Fitting an Antibody to a Streptomyces HIT Family Protein

A binder at this site must satisfy hydrophobic side chains, histidines, charged groups and loop backbone, all lying close together. Covering nonpolar surface releases water, but burying a polar group without a partner carries a cost. The target is a HIT family protein from Streptomyces, and the binder is an antibody Fv. All structures and binding effects here are computed predictions, not experimental measurements.

Target sequence: MVRSWPDSLAIAPLTAVTAGHTLVIPRIHVADVGVDPAVSAATMRRAAELASEIGSCNIITSRGELATQSVFHLHLHVLPRRPQDGLALPWSSGSGEWMLREKVAGASDIAMPAAFQVLPMG

Starting antibody: VH: QVQLQQSGAELVKPGASVKLSCTPSGFILRYSVMQWVKQRPEQGLEWIGRIEAYVGYAKYDPKFQGKATITADTSSNTAYLQLSSLTSEDTAVYYCASLGLDPETPGSLYYWGQGTTVTVSS VL: DIEMTQSPSSLGVSVGEKVTMSCKSSQNVVSPDFGQNALAWYQQKPGQSPKLLIYWASNRASGVPDRFTGTGSGTDFTLTISSVKAEDLAVYYCQQSRSGSLTFGAGTKLELK

Backbone model:
Amino acid sequence: MVRSWPDSLAIAPLTAVTAGHTLVIPRIHVADVGVDPAVSAATMRRAAELASEIGSCNIITSRGELATQSVFHLHLHVLPRRPQDGLALPWSSGSGEWMLREKVAGASDIAMPAAFQVLPMG
Amino acid sequence: QVQLQQSGAELVKPGASVKLSCTPSGFILRYSVMQWVKQRPEQGLEWIGRIEAYVGYAKYDPKFQGKATITADTSSNTAYLQLSSLTSEDTAVYYCASLGLDPETPGSLYYWGQGTTVTVSS
Amino acid sequence: DIEMTQSPSSLGVSVGEKVTMSCKSSQNVVSPDFGQNALAWYQQKPGQSPKLLIYWASNRASGVPDRFTGTGSGTDFTLTISSVKAEDLAVYYCQQSRSGSLTFGAGTKLELK
């Protein structure tokens, strides 16, 4: 346990997405961020307290299986960011470029995947 | 205190359908996820699926796709399991179970209903 | 998808003995969503519903005696009962929930002499 509050906990995952990755979770059970906005607001308040002690970071939560949630208790990922940390986001990453690359490769079956590496965003 | 109260035993004929209920007390279904588990006589546990009660999204083990229908009525705080086209293979005890209610260990699941026995015979 | 293999299928022991049983998964069960081993152990006594003993591979559920210990990570997991009591007669199941779909092992039946 990284930190404890009356209404929430902060814990570290076994496999961090980025260095310092923390999960902030409410003590009251709700499945996700949409179920009870008051619980979500209290949980976000604690995530914001952690963020105020960190430089650049992302705070991410997912609602439902279609958004890749598989643990159905609200948790907020607090992800500290560093140059070239390798974490891709949908609007700022090469995700669209990766999909575009697949389409171009399919058109030609270019046999140089090892010689053409996409570098981490940095 | 959380309790999951299940409906009574069912004796049904092959080809019929049956609808089982699970009503929690001490927790609000729309905030959580309800699981369903099958146990044939003197055999192990099989996951049937779950319902995300707040949006009505159900997910099934492939073996139960088309056999089972999981629903929730949040106004009555009740989850349902419907089994269709019953055969002798459906003779089993059916449990409902709830995810993650321990405030000290969010995301844990340890509430189980008492089970409903379904017997399919001619 | 993920297969769970428990061994042994049954185990005969005397009161006071140390018992160890194995659970192996066909894939790593660390949850990408939560970053913990998504592995639970359940006890089911004759005529009763399953009871959660261990979650996240090594955490005892509330009210579970200290003699029950879960260990392991990734694909190999162990439940240990340090000193078996008569009331421990049960079938023990492991269960993975890595991606939200659950799979139970076939169980280990503990028989007392």
């Amino acid at each position: 346990m990284v930190r404890s509050w009356p209404d929430s906990l902060a814990i570290a995952p076994l496999t961090a997405v980025t260095a310092g990755h923390t999960l902030v979770i409410p003590r009251i059970h709700v499945a996700d961020v949409g179920v009870d906005p008051a619980v979500s607001a209290a949980t976000m308040r604690r995530a914001a307290e952690l963020a105020s002690e960190i430089g650049s970071c992302n705070i991410i939560t997912s609602r439902g299986e279609l958004a890749t949630q598989s643990v159905f208790h609200l948790h907020l990922h607090v992800l500290p960011r560093r140059p070239q940390d390798g974490l891709a986001l949908p609007w700022s990453s090469g995700s669209g470029e990766w999909m575009l690359r697949e389409k171009v490769a399919g058109a030609s079956d270019i046999a140089m995947p090892a010689a053409f590496q996409v570098l981490p965003m940095g | 205190q959380v309790q999951l109260q299940q409906s009574g035993a069912e004796l049904v004929k092959p080809g019929a359908s049956v609808k089982l209920s699970c009503t929690p007390s001490g927790f609000i279904l729309r905030y959580s996820v309800m699981q369903w588990v099958k146990q044939r006589p003197e055999q192990g546990l099989e996951w049937i699926g779950r319902i995300e009660a707040y949006v009505g999204y159900a997910k099934y083990d492939p073996k139960f796709q088309g056999k089972a229908t999981i629903t929730a009525d949040t106004s009555s705080n009740t989850a349902y399991l419907q089994l269709s086209s019953l055969t002798s293979e459906d003779t089993a005890v059916y449990y409902c179970a709830s995810l993650g209610l321990d405030p000290e260990t969010p995301g844990s699941l340890y509430y189980w209903g008492q089970g409903t026995t379904v017997t399919v015979s001619s | 998808d993920i297969e769970m293999t428990q061994s042994p299928s049954s185990l005969g022991v005397s009161v006071g003995e140390k018992v160890t049983m194995s659970c192996k998964s066909s894939q790593n069960v660390v949850s990408p969503d939560f970053g913990q081993n998504a592995l639970a152990w359940y006890q089911q006594k004759p005529g009763q519903s399953p009871k959660l003993l261990i979650y996240w591979a090594s955490n005892r559920a509330s009210g579970v005696p200290d003699r029950f210990t879960g260990t392991g990570s990734g694909t190999d997991f162990t439940l240990t009962i340090s000193s078996v009591k008569a009331e421990d007669l049960a079938v023990y199941y492991c269960q993975q929930s890595r991606s939200g779909s659950l799979t139970f092992g076939a169980g280990t039946k503990l028989e007392l002499k």

Numbering is sequential along each chain. Antibody residues are labelled heavy or light, and all others belong to the target. Initially, the heavy chain covers His29, Glu65 and Phe72, while light CDR1 reaches toward Val71 and His75. Each round is compared with the baseline, the best design so far.

Round 1 combines heavy p.Lys59Asn with light p.Phe34Tyr and is computed to be strongly unfavorable. No reliable pose emerges. In the baseline, heavy Lys59 forms a salt bridge with Glu65, and light Phe34 rests against Ile11, Leu23, Ile25, Val71 and His75. Asparagine removes the charge, while tyrosine brings a hydroxyl into largely nonpolar surroundings. Either could be responsible.

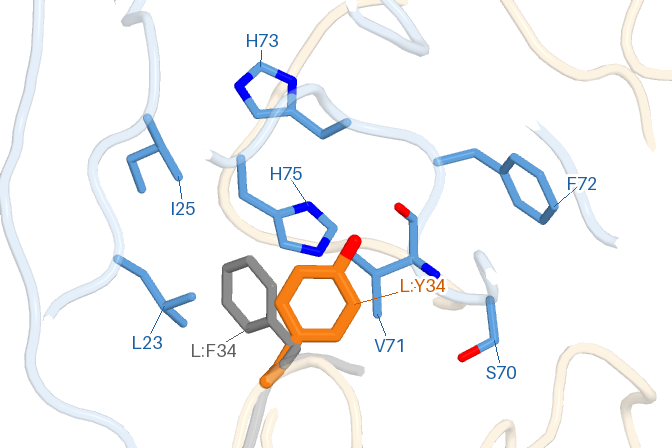
Light p.Phe34Tyr laid onto the baseline pose near Leu23, Ile25, Val71 and His75, with the old side chain gray, the new one orange and target residues blue. In every panel, a dashed line is a polar contact in that particular model; the text follows the consensus of the predictions, so the two can differ.

In round 2, heavy p.Val55Thr and light p.Ser31Asn are together computed to be favorable. Heavy position 55 only grazes Arg63, before and after. Light Ser31 merely brushed Ser70 and Val71, whereas the longer asparagine hydrogen-bonds to Ser70. Light Asp33 trades its bonds to His75 and His77 for another to Ser70, and heavy Tyr31 gains contact with Val30 and a bond to Asp36. Better polar pairing may explain the gain, and both mutations enter the baseline.

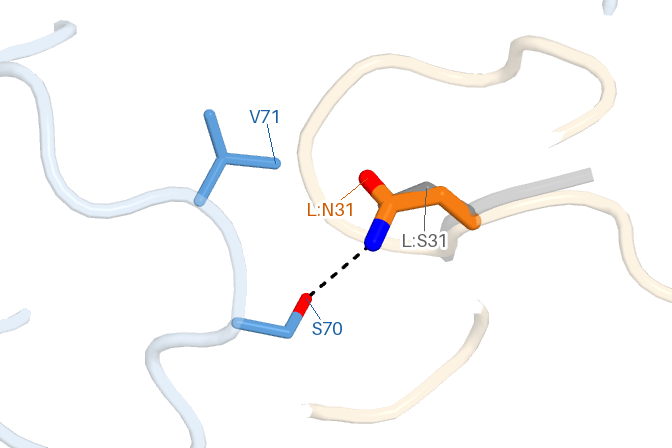
Light p.Ser31Asn beside Ser70 and Val71.

Round 3 pairs heavy p.Arg50Asn with light p.Gly100His, and the result is computed to be strongly unfavorable. The complex has no dependable pose. Heavy Arg50 had both paired with Glu65 and lain against Phe72, a double role that short, neutral asparagine is unlikely to fill. Histidine also adds bulk where light Gly100 skirted Ser70.

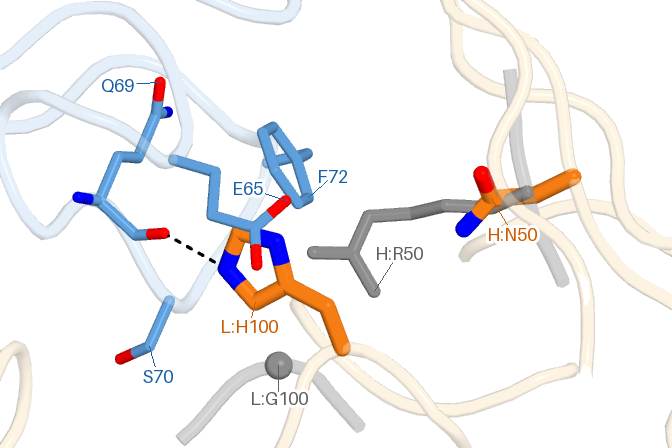
Heavy p.Arg50Asn and light p.Gly100His with Glu65, Gln69, Ser70 and Phe72.

Heavy p.Val33Tyr, alone in round 4, is computed to be highly unfavorable. The valine packs against Phe72, but the tyrosine variant cannot be placed with confidence. The space beside the target's ring probably suits a compact side chain.

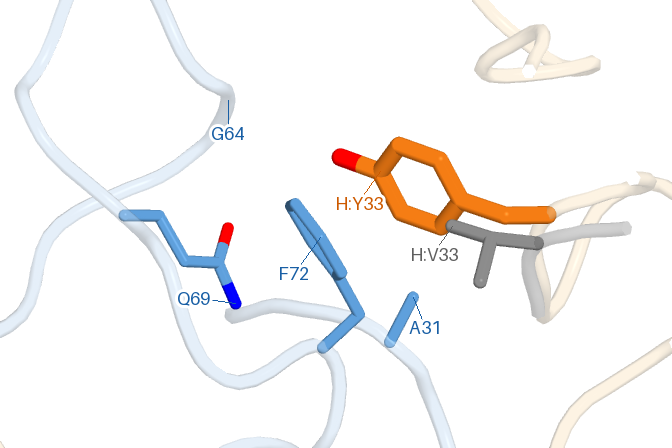
Heavy p.Val33Tyr with Ala31, Gly64, Gln69 and Phe72.

For round 5, heavy p.Tyr54Phe plus light p.Gly100Asn is computed to be unfavorable. Phenylalanine keeps the tyrosine's packing on Arg63. Light Asn100 reaches further than glycine, touching Glu65 and Ser70 and bonding to the Gln69 backbone. These added contacts do not explain the decline.

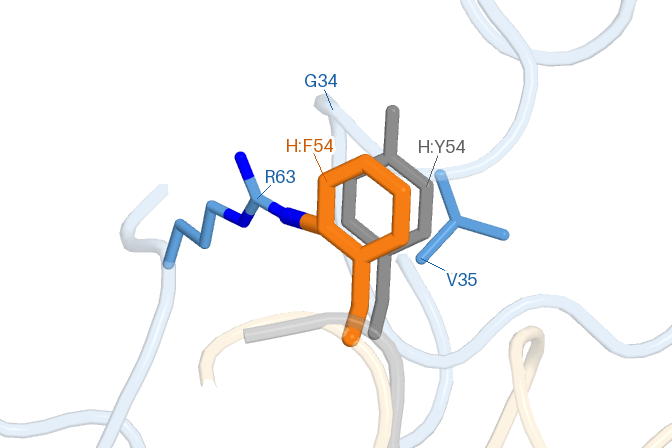
Heavy p.Tyr54Phe near Gly34, Val35 and Arg63.

Round 6 tests heavy p.Tyr57Arg, which is computed to be strongly unfavorable. The tyrosine lies against Glu65 and Leu66, while arginine scarcely reaches either. Bonds from heavy Glu52 to the Glu65 backbone and from heavy Tyr31 to Asp36 also disappear. Despite the nearby carboxylate, a broad ring seems more useful here than a positive charge.

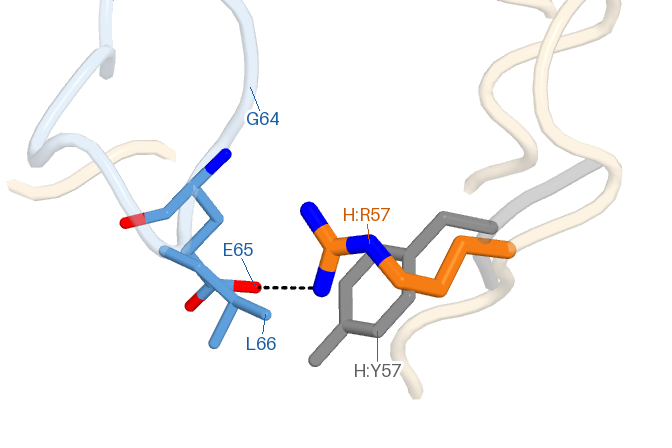
Heavy p.Tyr57Arg beside Gly64, Glu65 and Leu66.

Heavy p.Leu99Tyr and light p.Asp33Ile, in round 7, are computed to be very unfavorable. No credible pose remains. Heavy Leu99 had packed against His29 and Phe72, where tyrosine may be too large. Light Asp33 had bonded to Ser70 and to the backbone of Ser70 and Val71, which an isoleucine side chain cannot do.

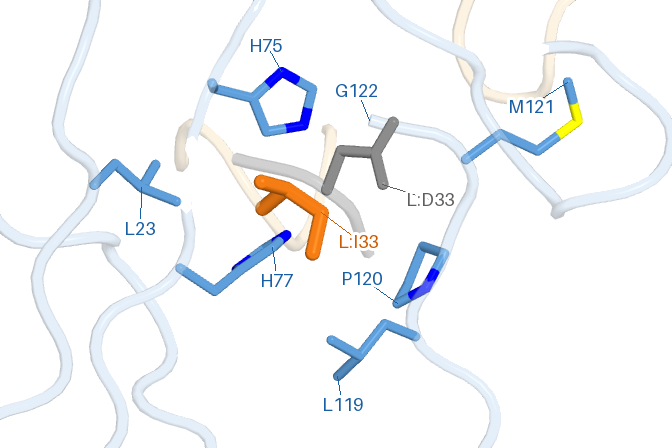
Light p.Asp33Ile with Leu23, His75, His77 and the target's C-terminal residues.

In round 8, heavy p.Thr55Val with heavy p.Thr105Val is computed to be strongly unfavorable. Each replaces a hydroxyl with a methyl group, yet position 55 still only grazes Arg63 and position 105 has no lasting target contact. Heavy Tyr31 and heavy Glu52 lose their bonds to Asp36 and the Glu65 backbone. Direct contacts leave this unexplained, though altered loop shape is possible.

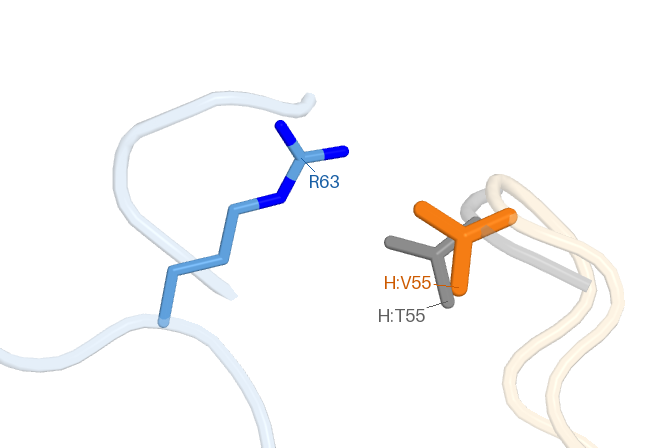
Heavy p.Thr55Val near Arg63.

Round 9 brings heavy p.Thr55Trp and light p.Gly35Met, together computed to be roughly neutral. Tryptophan adds packing on Asp32, Gly34 and Arg63 and a bond to Asp32. Methionine touches Pro13 and Val17, keeping the glycine's backbone bond to Leu14 but losing that to Thr15. Meanwhile, the salt bridge from heavy Arg50 to Glu65 breaks, and heavy Glu52 approaches the like-charged Asp32. Gains and losses apparently cancel, and the baseline stands.

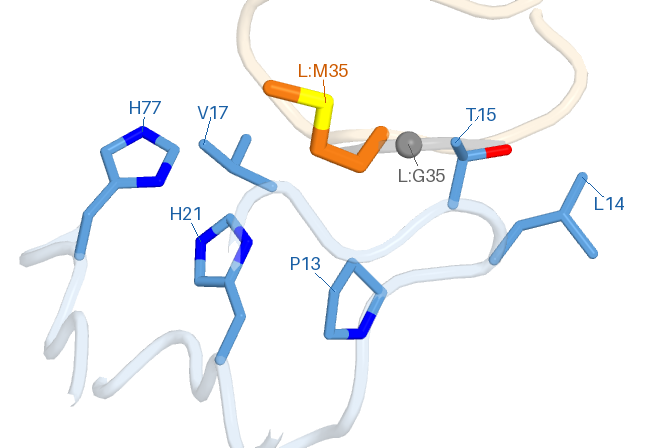
Light p.Gly35Met among Pro13, Leu14, Thr15 and Val17.

The mutation in round 10, heavy p.Ser32Lys, is computed to be unfavorable. Serine packs on His29 and hydrogen-bonds to it. Lysine keeps the packing but bonds to that residue's backbone, and neighboring heavy Tyr31 loses Val30 and Asp36. The longer side chain probably disturbs the seating of heavy CDR1.

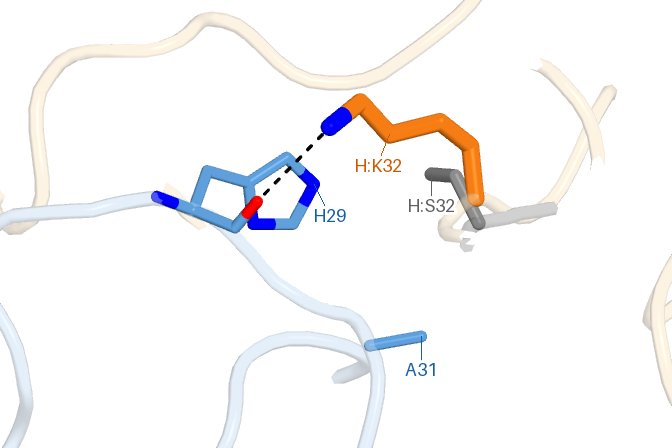
Heavy p.Ser32Lys near His29 and Ala31, with the old binder laid onto the new pose.

Round 11 joins heavy p.Arg30Trp to light p.Asp33Tyr and is computed to be highly unfavorable. The pose becomes uncertain. Heavy Arg30 had only brushed Val35, so suspicion falls more on replacing the compact, well-bonded carboxylate at Ser70 and Val71 with a bulky ring, although the effects are not separated.

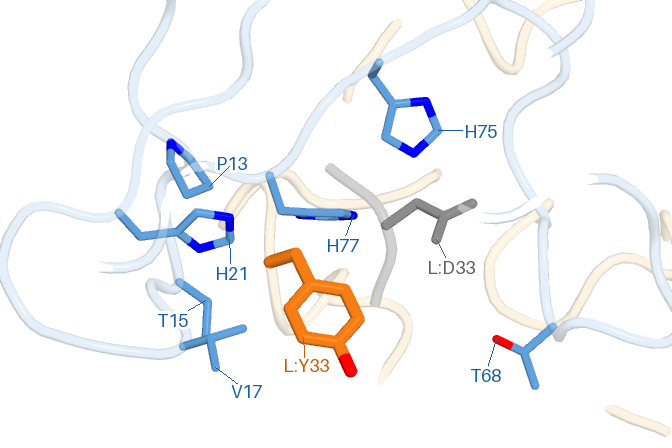
Light p.Asp33Tyr laid onto the baseline pose near Thr68, His75 and His77.

Light p.Phe34Ile and light p.Gly35Tyr, in round 12, are computed to be strongly unfavorable. Isoleucine retains Val71 and His75 but misses Ile11, Leu23 and Ile25. Tyrosine adds packing on Pro13, Val17, His21 and His77 while losing the backbone bond to Thr15. That new surface seems a poor exchange for filling the hydrophobic patch.

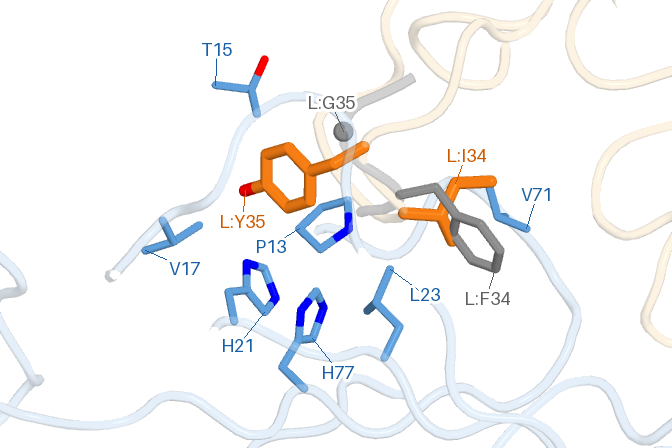
Light p.Phe34Ile and p.Gly35Tyr with Pro13, Val17, His21, Leu23, Val71 and His77.

In round 13, heavy p.Gly107Asn is computed to be favorable. Glycine hardly meets Val71, whereas asparagine packs against it, plausibly filling a small gap. Light Asp33 regains a bond to His75, though heavy Tyr57 slips off Glu65 and heavy Leu99 off His29. The mutation joins the baseline.

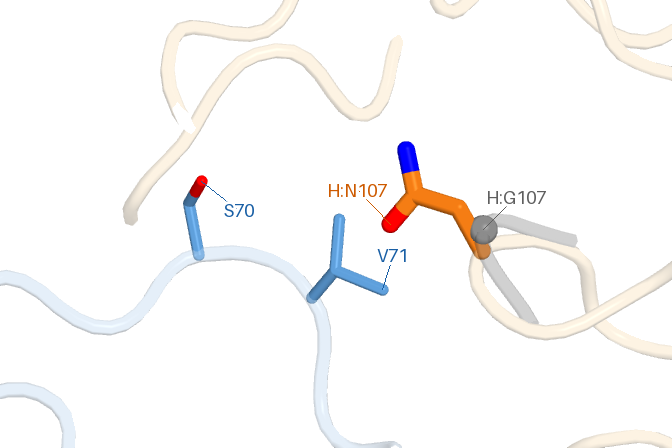
Heavy p.Gly107Asn beside Ser70 and Val71.

Round 14 combines heavy p.Tyr54Ser with heavy p.Gly100Ser and is computed to be favorable. The tyrosine, by now resting on Ala31, Asp32 and Val35, gives way to a serine that hydrogen-bonds to Arg63. Heavy position 100 remains marginal to His29, and heavy Arg30 gains a bond to the Val35 backbone. A small polar group may suit this charged edge better than a ring. Both mutations are carried forward, with the credit shared.

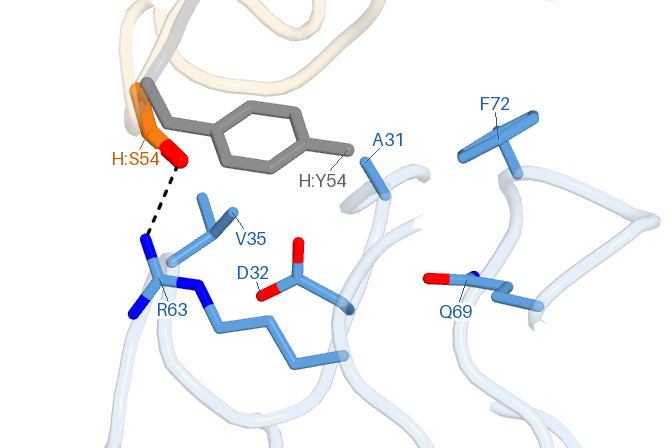
Heavy p.Tyr54Ser among Ala31, Asp32, Val35 and Arg63.

Heavy p.Arg50Leu with heavy p.Ser100Gln, in round 15, is computed to be very unfavorable. Leucine keeps neither the salt bridge to Glu65 nor the packing on Phe72. Glutamine reaches His29, but heavy Ser32 loses its hold there. Both losses probably matter.

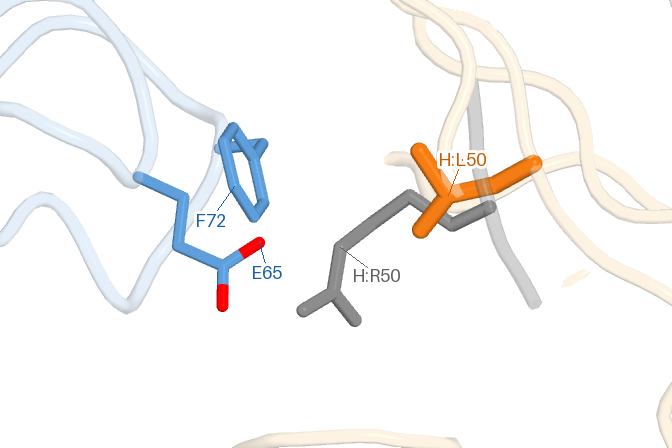
Heavy p.Arg50Leu with Glu65 and Phe72.

In round 16, heavy p.Lys59Glu and light p.Phe34Val are computed to be strongly unfavorable. The salt bridge to Glu65 becomes a meeting of like charges. Valine still touches Leu23, Val71 and His75 but falls short of Ile11. Repulsion and underfilling are both plausible causes.

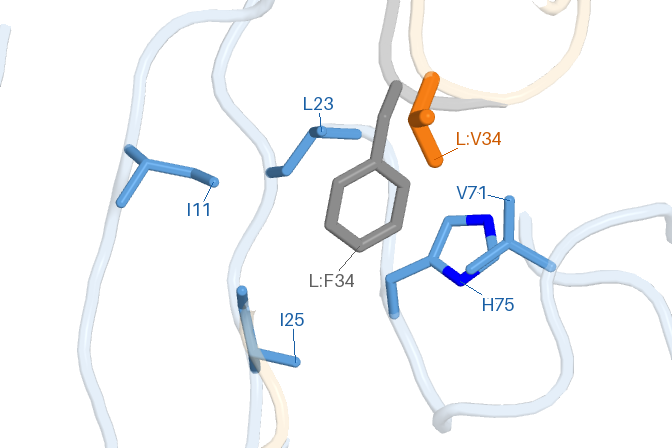
Light p.Phe34Val with Ile11, Leu23, Ile25, Val71 and His75.

The best design is the baseline from round 14, carrying heavy p.Tyr54Ser, p.Val55Thr, p.Gly100Ser and p.Gly107Asn, and light p.Ser31Asn. It is computed to be much more favorable than the start, with a confidently modelled interface.

Final antibody: VH: QVQLQQSGAELVKPGASVKLSCTPSGFILRYSVMQWVKQRPEQGLEWIGRIEASTGYAKYDPKFQGKATITADTSSNTAYLQLSSLTSEDTAVYYCASLSLDPETPNSLYYWGQGTTVTVSS VL: DIEMTQSPSSLGVSVGEKVTMSCKSSQNVVNPDFGQNALAWYQQKPGQSPKLLIYWASNRASGVPDRFTGTGSGTDFTLTISSVKAEDLAVYYCQQSRSGSLTFGAGTKLELK

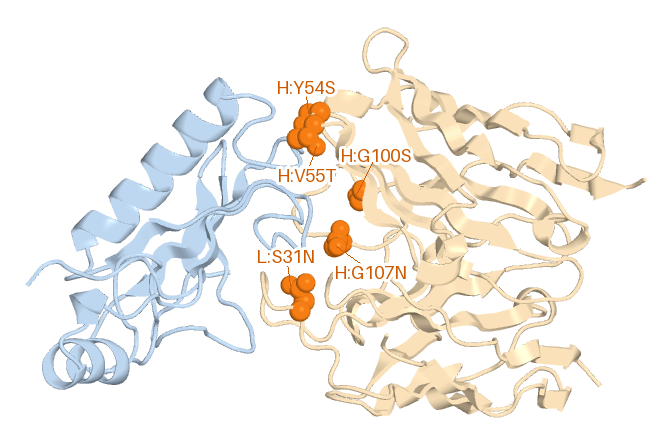
The final complex, with the target pale blue, the antibody pale orange and side chains that differ from the start as orange spheres.

For this target, the predictions favor positive charges at heavy 50 and 59 facing Glu65, tyrosine at heavy 57 across Glu65 and Leu66, and aliphatic side chains at heavy 33 and 99 against Phe72. They favor aspartate at light 33 for the Ser70–Val71 loop and phenylalanine at light 34 for the patch around Ile11 and Leu23. Several of these preferences rest on paired mutations and remain inferences.

Around that core, the predictions favor modest polar residues: serine at heavy 32 and 54 for His29 and Arg63, asparagine at light 31 and heavy 107 for Ser70 and Val71, and, more tentatively, threonine at heavy 55. They argue against crowding Phe72, removing or reversing the charges facing Glu65, and giving up established contacts simply to cover more surface.